The site on ribonuclease P protein component 4 posed a problem of charge and shape. Arginines crowded its helices, strands and loops, interspersed with hydrophobic side chains and cysteines, so a binder had to cover a strongly positive surface whose charges are costly to remove from water. All structures and effects on binding described here were computed predictions, not measurements.

Target sequence: MSKRSHPRVKAKRLAEVRVEILWEQAKKAIKSGRPEIARQQMFSARKIAQRTRTKLPQHINRRVCRSCGSILVPGDNCRVRVRHNRSKHLAVTCLNCGRVKRYDINK

Starting antibody Fv: VH: QITLKESGPTLVKPTQTLTLTCTFSGFSIEEDDDGVSWIRQPPGKALEWLALILDDGYTRNNPSLKSRLTVTKDTSKNQVVLTMTNMDPVDTATYYCARRDGDSNLDYWGQGTLVTVSS VL: DIQMTQSPSSLSTSVGDRVTITCRASQGIWNAGAWYQQKPGKAPKLLIYEASNLHSGVASRFSGSGSGTDFTFTISSLQPEDVATYFCQQRFNMLYTFGQGTKLEIK

Predicted structure:
């Protein structure tokens, strides 16, 4: 391995750490009843990922509305339905912005 | 081919209730997890979103008009109905219905219908 | 309420020119901006969604960028058929607020 890290690799590693810190802070803000703060933190995380051309980790992506940044809590701010119209899937509706996301049910 | 078409009266008197029907084909709200939105545009002015209805019957109205608006659907007829009470001349506009996909895009629109509110 | 303010309100330019239209949201809306084209007597047509994604069947000369509060719509080389009014829209919440429009003409 080279003794000198490429600046892009170093920036991507820093971005990954910063995104996880923001995610932990967002979860804490949700627990303290401050969802607006949590959304601002997820907005910052998305901007960091965009600047460094990285993707948000899947464990964050699945819990954050892609359109409005709401942290999705089933039974609270999103509606989850099992659908079997074309294929068996979950339909998740964000109640803040109306976005619907589908997840195939394997089997 | 996805199409939508608005139908209903083109002239309404003040205080009357407007009922508009959106008839669509080429998609199913429930089979495709889609929705329909209603939008209006006063002559020469900006578009104003009015209401939506989703695949499971969930509705949302523009808060500035919410007590005046009702949206329902009839999935067997591929229709969505907008009812707007207590019409006023300021409500004169072209009314559109549009399909909304899962990403909240209004990607297919009807041709629109002009509703004039006057004595 | 989230307000969307477009600039300029009208624009006259030549075929082949680069056109830039901007839209400012009154609060941060992530990337939940969209752009529509409306020709006289016609319904609006979606061009750009999620700030930068080209809708299916839309010409590649159209593009969008931005996040947060500031969004930009660009036509890289203006064509005669691009004469229309252009609107931005926020989809951050279920008000779906539209901008007031920018009328584009060819000189």
């Amino acid at each position: 391995m080279s003794k000198r890290s490429h600046p892009r690799v170093k920036a991507k590693r820093l971005a990954e750490v910063r995104v996880e810190i923001l995610w932990e802070q967002a979860k804490k803000a949700i627990k303290s009843g401050r969802p607006e703060i949590a959304r601002q933190q997820m907005f910052s995380a998305r901007k960091i990922a965009q600047r460094t051309r990285t993707k948000l980790p899947q464990h964050i992506n699945r819990r954050v509305c892609r359109s409005c940044g709401s942290i999705l809590v089933p039974g609270d701010n999103c509606r989850v339905r099992v659908r079997h119209n074309r294929s068996k899937h979950l339909a998740v509706t964000c109640l803040n912005c109306g976005r619907v996301k589908r997840y195939d049910i394997n089997k | 081919q996805i199409t939508l078409k608005e139908s209903g009266p083109t002239l309404v008197k003040p205080t009357q209730t407007l009922t508009l029907t959106c008839t669509f084909s080429g998609f199913s709200i429930e089979e495709d997890d889609d929705g329909v939105s209603w939008i209006r545009q006063p002559p020469g002015k900006a578009l104003e979103w009015l209401a939506l209805i989703l695949d499971d019957g969930y509705t949302r109205n523009n808060p500035s008009l919410k007590s005046r608006l009702t949206v329902t659907k009839d999935t067997s007829k591929n229709q969505v109905v907008l009812t707007m009470t207590n019409m006023d001349p300021v409500d004169t506009a072209t009314y559109y219905c549009a399909r909304r996909d899962g990403d909240s895009n209004l990607d297919y629109w009807g041709q629109g219908t002009l509703v004039t509110v006057s004595s | 309420d989230i307000q969307m303010t477009q600039s300029p309100s009208s624009l006259s330019t030549s075929v082949g020119d680069r056109v830039t239209i901007t839209c400012r949201a009154s609060q941060g809306i992530w990337n939940a901006g969209a752009w529509y084209q409306q020709k006289p007597g016609k319904a609006p047509k979606l061009l750009i969604y999620e700030a930068s994604n080209l809708h299916s069947g839309v010409a590649s000369r159209f593009s969008g960028s931005g996040s947060g509060t500031d969004f930009t719509f660009t036509i890289s080389s203006l064509q005669p058929e691009d004469v229309a009014t252009y609107f931005c829209q926020q989809r951050f919440n279920m008000l779906y607020t539209f901008g007031q429009g920018t009328k584009l003409e060819i000189k």

Numbering is sequential along each chain and follows no antibody scheme. Each round edited the best design so far, called the incumbent.

## Round 1: All heavy-chain CDRs and L1

Heavy-chain aspartate 55 to tryptophan, tyrosine 58 to leucine and glycine 102 to glutamate, with light-chain tryptophan 30 to phenylalanine, gave a predicted loss. Heavy-chain Trp55 replaced salt bridges to target Arg81 and Arg83 with packing, while the smaller light-chain Phe30 no longer reached target Met42, Val64 or Gly69. Either change could have contributed, and the starting design stayed.

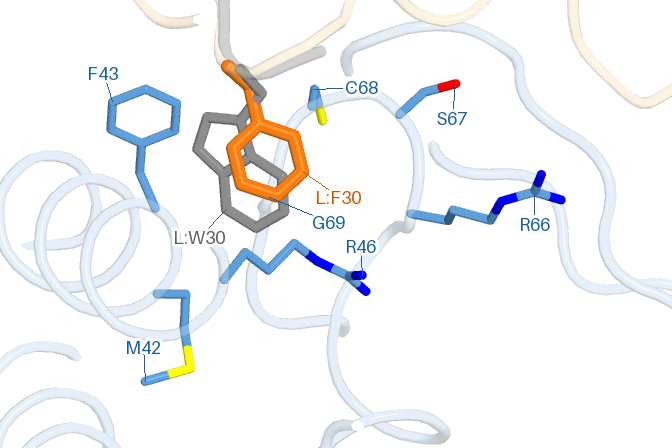
Light-chain tryptophan 30 (gray) to phenylalanine (orange), with target residues including Met42, Phe43 and Arg46 in blue. The close-ups each come from a single predicted structure, whose polar contacts are dashed; some don't hold up in repeat predictions, and the text doesn't count them.

## Round 2: CDR-H2 and H3

The heavy-chain edits were aspartate 55 to glutamate, aspartate 56 to isoleucine, arginine 100 to asparagine and serine 104 to glutamine. Predicted affinity decreased sharply. The aspartates had paired with the target's Arg79, Arg81 and Arg83 cluster, so lost charge pairing was plausible, but the variant could not be placed reliably.

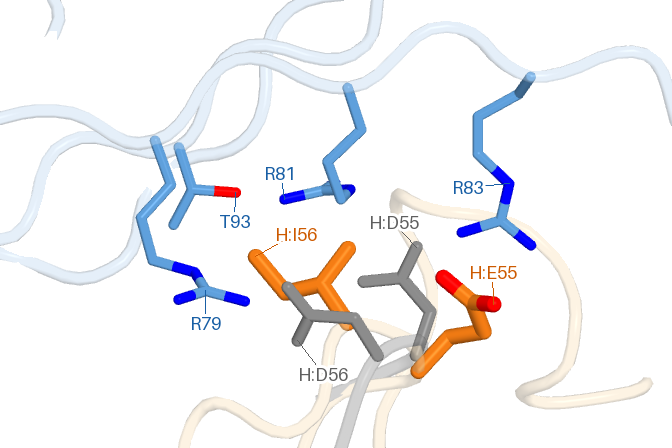
Heavy-chain aspartate 56 to isoleucine and aspartate 55 to glutamate, overlaid on the incumbent's pose near target Arg79, Arg81 and Arg83.

## Round 3: CDR-H1 and H3

With heavy-chain glutamate 31 to isoleucine, aspartate 33 to tyrosine, arginine 100 to lysine and glycine 102 to serine, the design was predicted to bind more tightly and became the incumbent. Heavy-chain Tyr33 gave up salt bridges to target Arg83 and Arg102 but packed against both, and against His89, Ala91 and Val100, keeping the His89 hydrogen bond. A ring probably suited this partly nonpolar strand surface, although no edit was isolated.

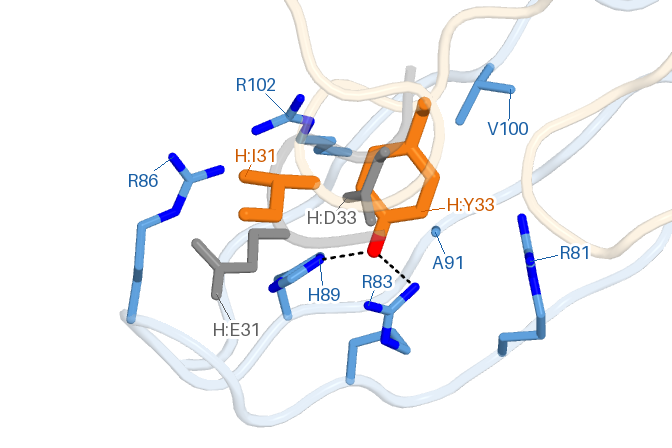
Heavy-chain aspartate 33 to tyrosine and glutamate 31 to isoleucine, with target Arg83, His89, Val100 and Arg102.

## Round 4: Heavy-chain 60

Heavy-chain arginine 60 to lysine, in CDR-H2, left predicted affinity about the same and was not kept. Both side chains only grazed target Leu95 and Asn96, so little seemed at stake.

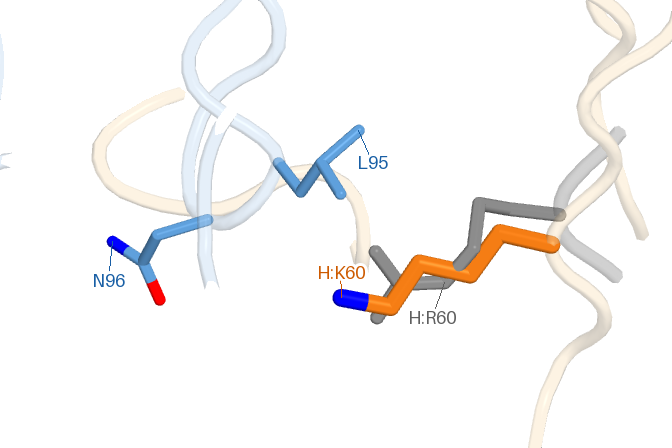
Heavy-chain arginine 60 to lysine beside target Leu95 and Asn96.

## Round 5: CDR-H1, H2 and L3

Heavy-chain isoleucine 31 to proline and tyrosine 58 to arginine, plus light-chain arginine 91 to serine, produced a large predicted loss. Light-chain Arg91 had hydrogen-bonded to target Ser67, and heavy-chain Tyr58 had lain near target Arg79. Charge repulsion or a proline-constrained loop might have mattered, but no dependable pose emerged to clarify this.

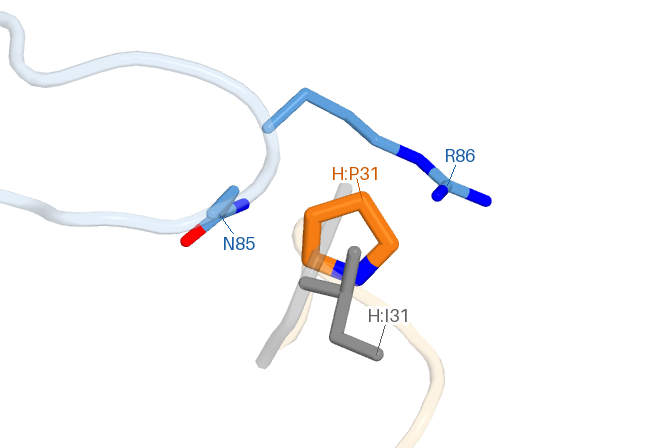
Heavy-chain isoleucine 31 to proline near target Asn85 and Arg86.

## Round 6: CDR-H1, H2 and L1

This round combined heavy-chain tyrosine 33 to aspartate and leucine 54 to aspartate with light-chain asparagine 31 to aspartate. The variant was predicted to bind much more weakly. Its placement was uncertain, though removing the broadly packed heavy-chain Tyr33 was a possible cause. Extra negative charge was evidently not sufficient, even against so many arginines.

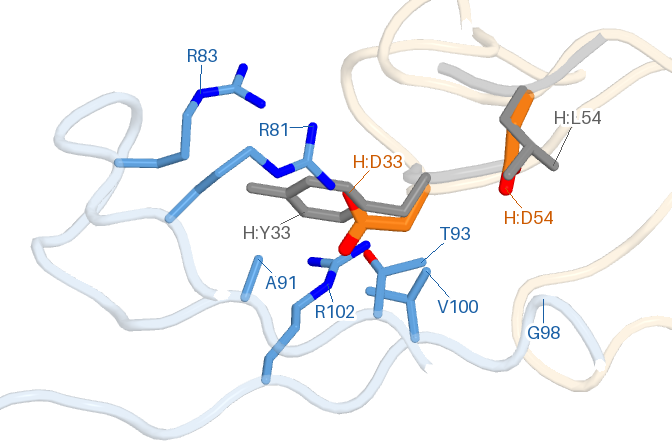
Heavy-chain tyrosine 33 to aspartate and leucine 54 to aspartate, overlaid on the incumbent's pose near target Arg81, Arg83 and Val100.

## Round 7: CDR-H3, L1 and L3

Heavy-chain serine 102 to glycine, with light-chain asparagine 31 to aspartate and asparagine 93 to glutamate, brought a predicted gain, and all were carried forward. Light-chain Asp31 turned a hydrogen bond with the target's helical Arg46 into a salt bridge. Heavy-chain Gly102 kept the backbone bond to target Val100, while light-chain Glu93 lost packing against target Asn96. The salt bridge was a plausible but unproven contributor.

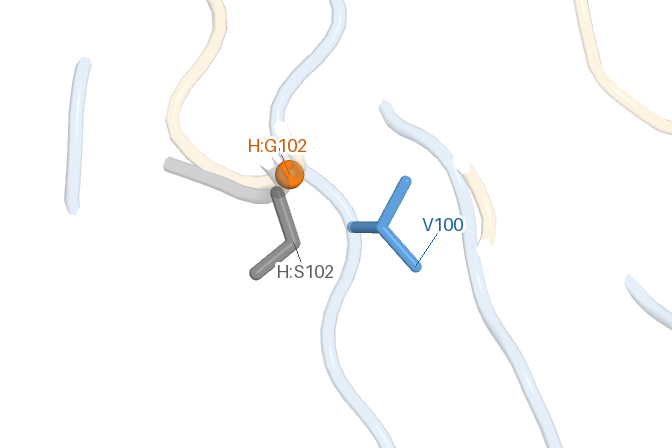
Heavy-chain serine 102 to glycine beside target Val100.

## Round 8: Heavy-chain 104

After heavy-chain serine 104 to alanine, in CDR-H3, predicted affinity was essentially unchanged, and serine stayed. Alanine lost the hydrogen bond to the target's Cys97 backbone but still rested against Gly98. Light-chain Tyr96 gained a bond to that same backbone, perhaps compensating.

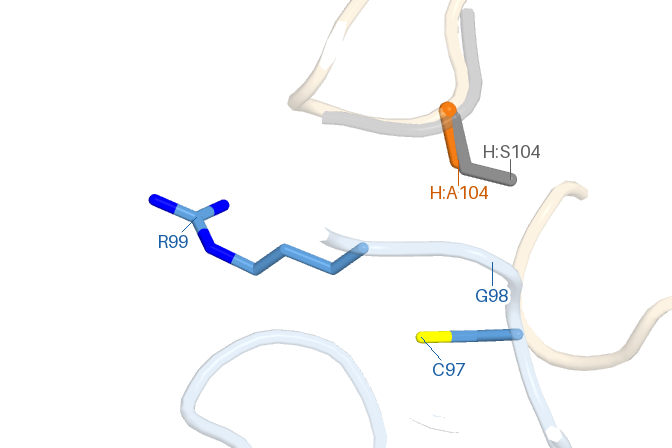
Heavy-chain serine 104 to alanine, with target Cys97, Gly98 and Arg99.

## Round 9: CDR-H1, H3 and L3

Heavy-chain glutamate 30 to proline, glycine 102 to serine and serine 104 to alanine accompanied light-chain arginine 91 to tyrosine. Predicted affinity decreased. The edited positions lost hydrogen bonds to target Arg83, Val100, Cys97 and Ser67, respectively, and heavy-chain Tyr33 lost its bond to target His89. Both CDR-H3 edits had been tolerated earlier, which pointed to the others or the combination.

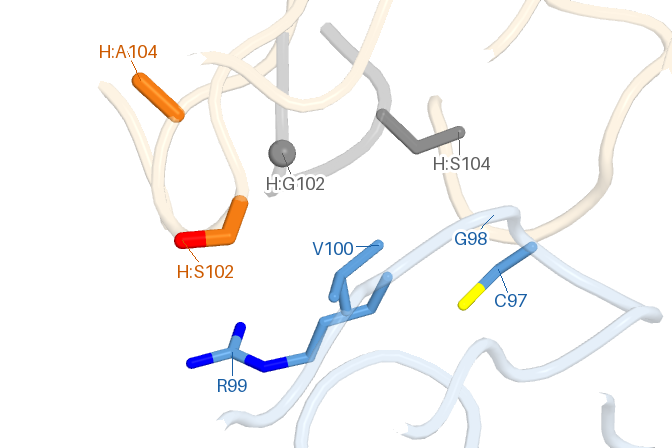
Heavy-chain glycine 102 to serine and serine 104 to alanine along target Cys97 through Val100.

## Round 10: Heavy-chain 100

Heavy-chain lysine 100 to arginine, alone in CDR-H3, was a predicted loss. Arginine kept the contacts with target Gly98 and added a bond to the Cys97 backbone, so its own contacts did not explain the result. Elsewhere, heavy-chain Glu30 lost its bond to target Arg83, amid mixed changes that hinted at a shifted fit.

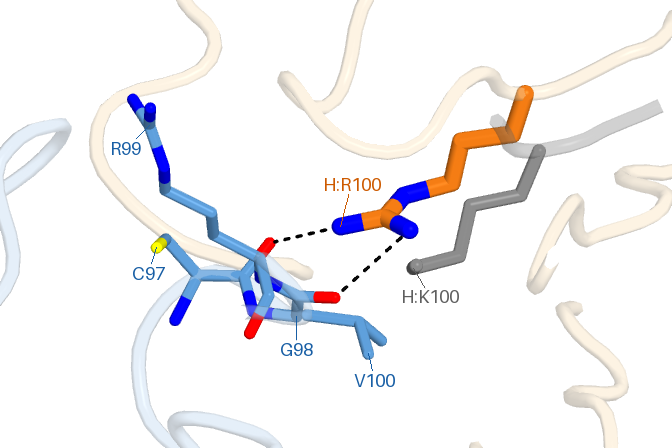
Heavy-chain lysine 100 to arginine near target Cys97 and Gly98.

## Round 11: CDR-H2, H3 and L1

Heavy-chain arginine 60 to leucine, aspartate 103 to lysine and serine 104 to asparagine, with light-chain alanine 32 to leucine, decreased predicted affinity greatly. Heavy-chain Lys103 replaced a salt bridge to target Arg99 with a like charge, a likely penalty. However, heavy-chain Leu60 also lost a bond to the target's Leu95 backbone, and heavy-chain Tyr33 lost some packing.

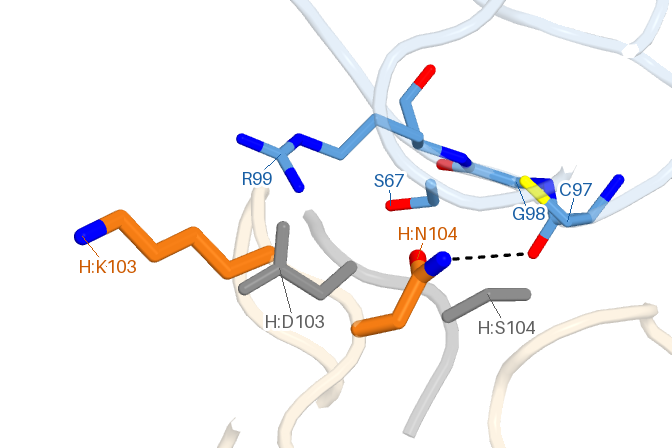
Heavy-chain serine 104 to asparagine and aspartate 103 to lysine, with target Cys97, Gly98 and Arg99.

## Round 12: Heavy-chain 56

Heavy-chain aspartate 56 to asparagine, in CDR-H2, caused a large predicted loss by itself. Aspartate had formed a salt bridge with target Arg79, whereas the variant had no trustworthy binding geometry. Because asparagine is similar in size but neutral, the charge appeared to be what mattered.

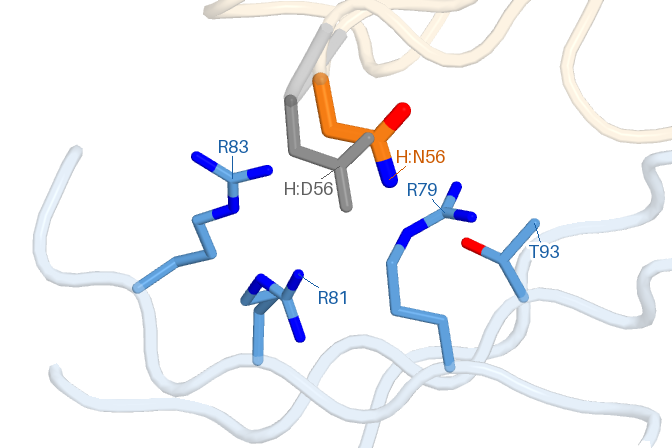
Heavy-chain aspartate 56 to asparagine near target Arg79, Arg81 and Arg83.

## Round 13: CDR-H2, H3, L1 and L3

Heavy-chain arginine 60 to methionine and glycine 102 to glutamate joined light-chain tryptophan 30 to threonine and phenylalanine 92 to tyrosine. The result was predicted to bind more weakly. Light-chain Trp30 had spanned target Met42, Phe43, Arg46 and the Ser67 to Gly69 loop, while threonine reached only Phe43. That lost packing may have outweighed heavy-chain Glu102's new salt bridge to target Arg102.

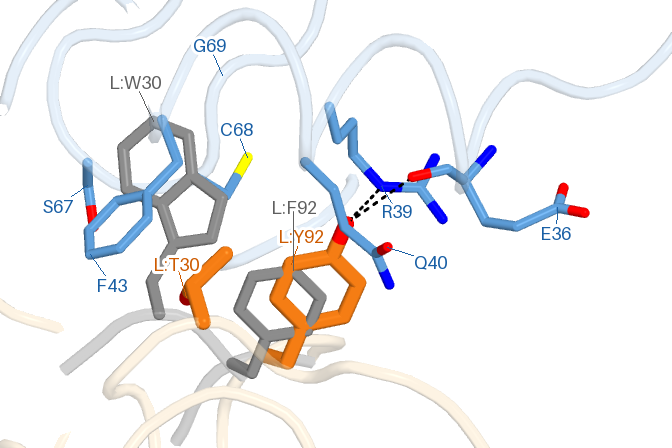
Light-chain tryptophan 30 to threonine and phenylalanine 92 to tyrosine, with target Arg39, Phe43 and Cys68.

## Round 14: Light-chain 31

With light-chain aspartate 31 to tyrosine, in CDR-L1, predicted affinity increased, making this the incumbent. The salt bridge to target Arg46 gave way to packing along the helix at Phe43, Arg46 and Gln50, plus a hydrogen bond to Gln50. Here, covering the helix with a polar aromatic seemed worth more than pairing charges.

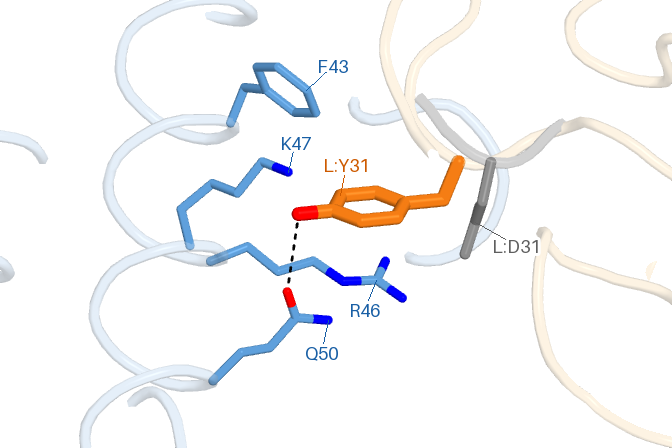
Light-chain aspartate 31 to tyrosine beside target Phe43, Arg46, Lys47 and Gln50.

## Round 15: CDR-H1, H2 and L3

Heavy-chain glutamate 30 to asparagine, leucine 54 to glutamate and aspartate 56 to tryptophan came with light-chain methionine 94 to leucine. A large predicted loss followed. Heavy-chain Trp56 forfeited salt bridges to target Arg79 and Arg81, and light-chain Leu94 kept its backbone bond but lost packing along target Leu95 to Gly98. A new bridge from heavy-chain Glu54 to target Arg79 apparently could not compensate.

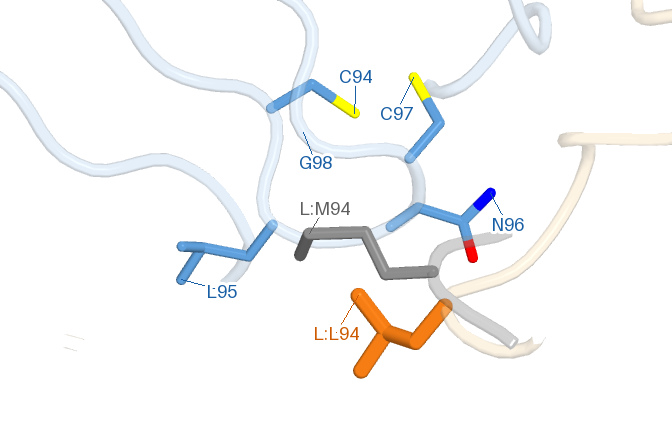
Light-chain methionine 94 to leucine along target Cys94 through Gly98.

## Round 16: CDR-H2 and H3

Carrying heavy-chain aspartate 56 to asparagine, arginine 60 to lysine and lysine 100 to arginine, the variant was predicted to bind far more weakly. Heavy-chain Asn56 still touched target Arg79, but the salt bridges to Arg79 and Arg81 were gone. This agreed with rounds 10 and 12, where two of these edits had been unfavorable alone.

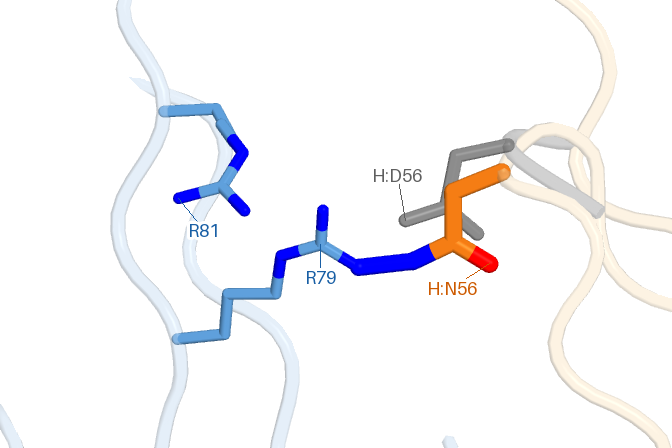
Heavy-chain aspartate 56 to asparagine beside target Arg79 and Arg81.

## What the predictions favored

The round 14 design was best overall, predicted to bind far more tightly than the start, with moderate confidence in its modelled interface. It retained the edits to heavy-chain Ile31, Tyr33 and Lys100 and light-chain Tyr31 and Glu93.

Final sequence: VH: QITLKESGPTLVKPTQTLTLTCTFSGFSIEIDYDGVSWIRQPPGKALEWLALILDDGYTRNNPSLKSRLTVTKDTSKNQVVLTMTNMDPVDTATYYCARKDGDSNLDYWGQGTLVTVSS VL: DIQMTQSPSSLSTSVGDRVTITCRASQGIWYAGAWYQQKPGKAPKLLIYEASNLHSGVASRFSGSGSGTDFTFTISSLQPEDVATYFCQQRFEMLYTFGQGTKLEIK

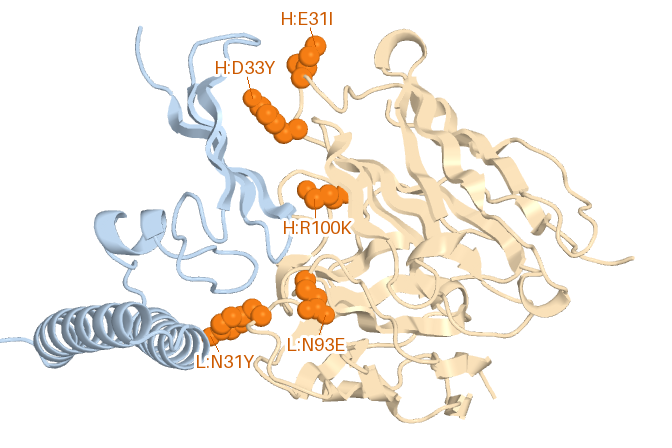
The final complex, with the target pale blue, the binder pale orange and side chains differing from the start as orange spheres.

The predictions favored acids placed directly against target arginines. Heavy-chain Asp56, facing target Arg79 and Arg81, had the clearest support. Heavy-chain Asp55 and Asp103 played similar roles but were edited only in combinations.

Aromatics were favored where arginines bordered nonpolar surface: heavy-chain Tyr33 on the strands, light-chain Tyr31 on the helix, and light-chain Trp30 between helix and loop. Of these, only Tyr31 was tested alone. Along target Leu95 to Val100, the favored arrangement combined backbone hydrogen bonds from heavy-chain Gly102 and light-chain Met94, the methionine's packing, and lysine rather than arginine at heavy-chain 100.

The predictions argued against neutralizing or reversing the paired acids, shrinking the packed aromatics, or adding negative charge at the expense of close packing.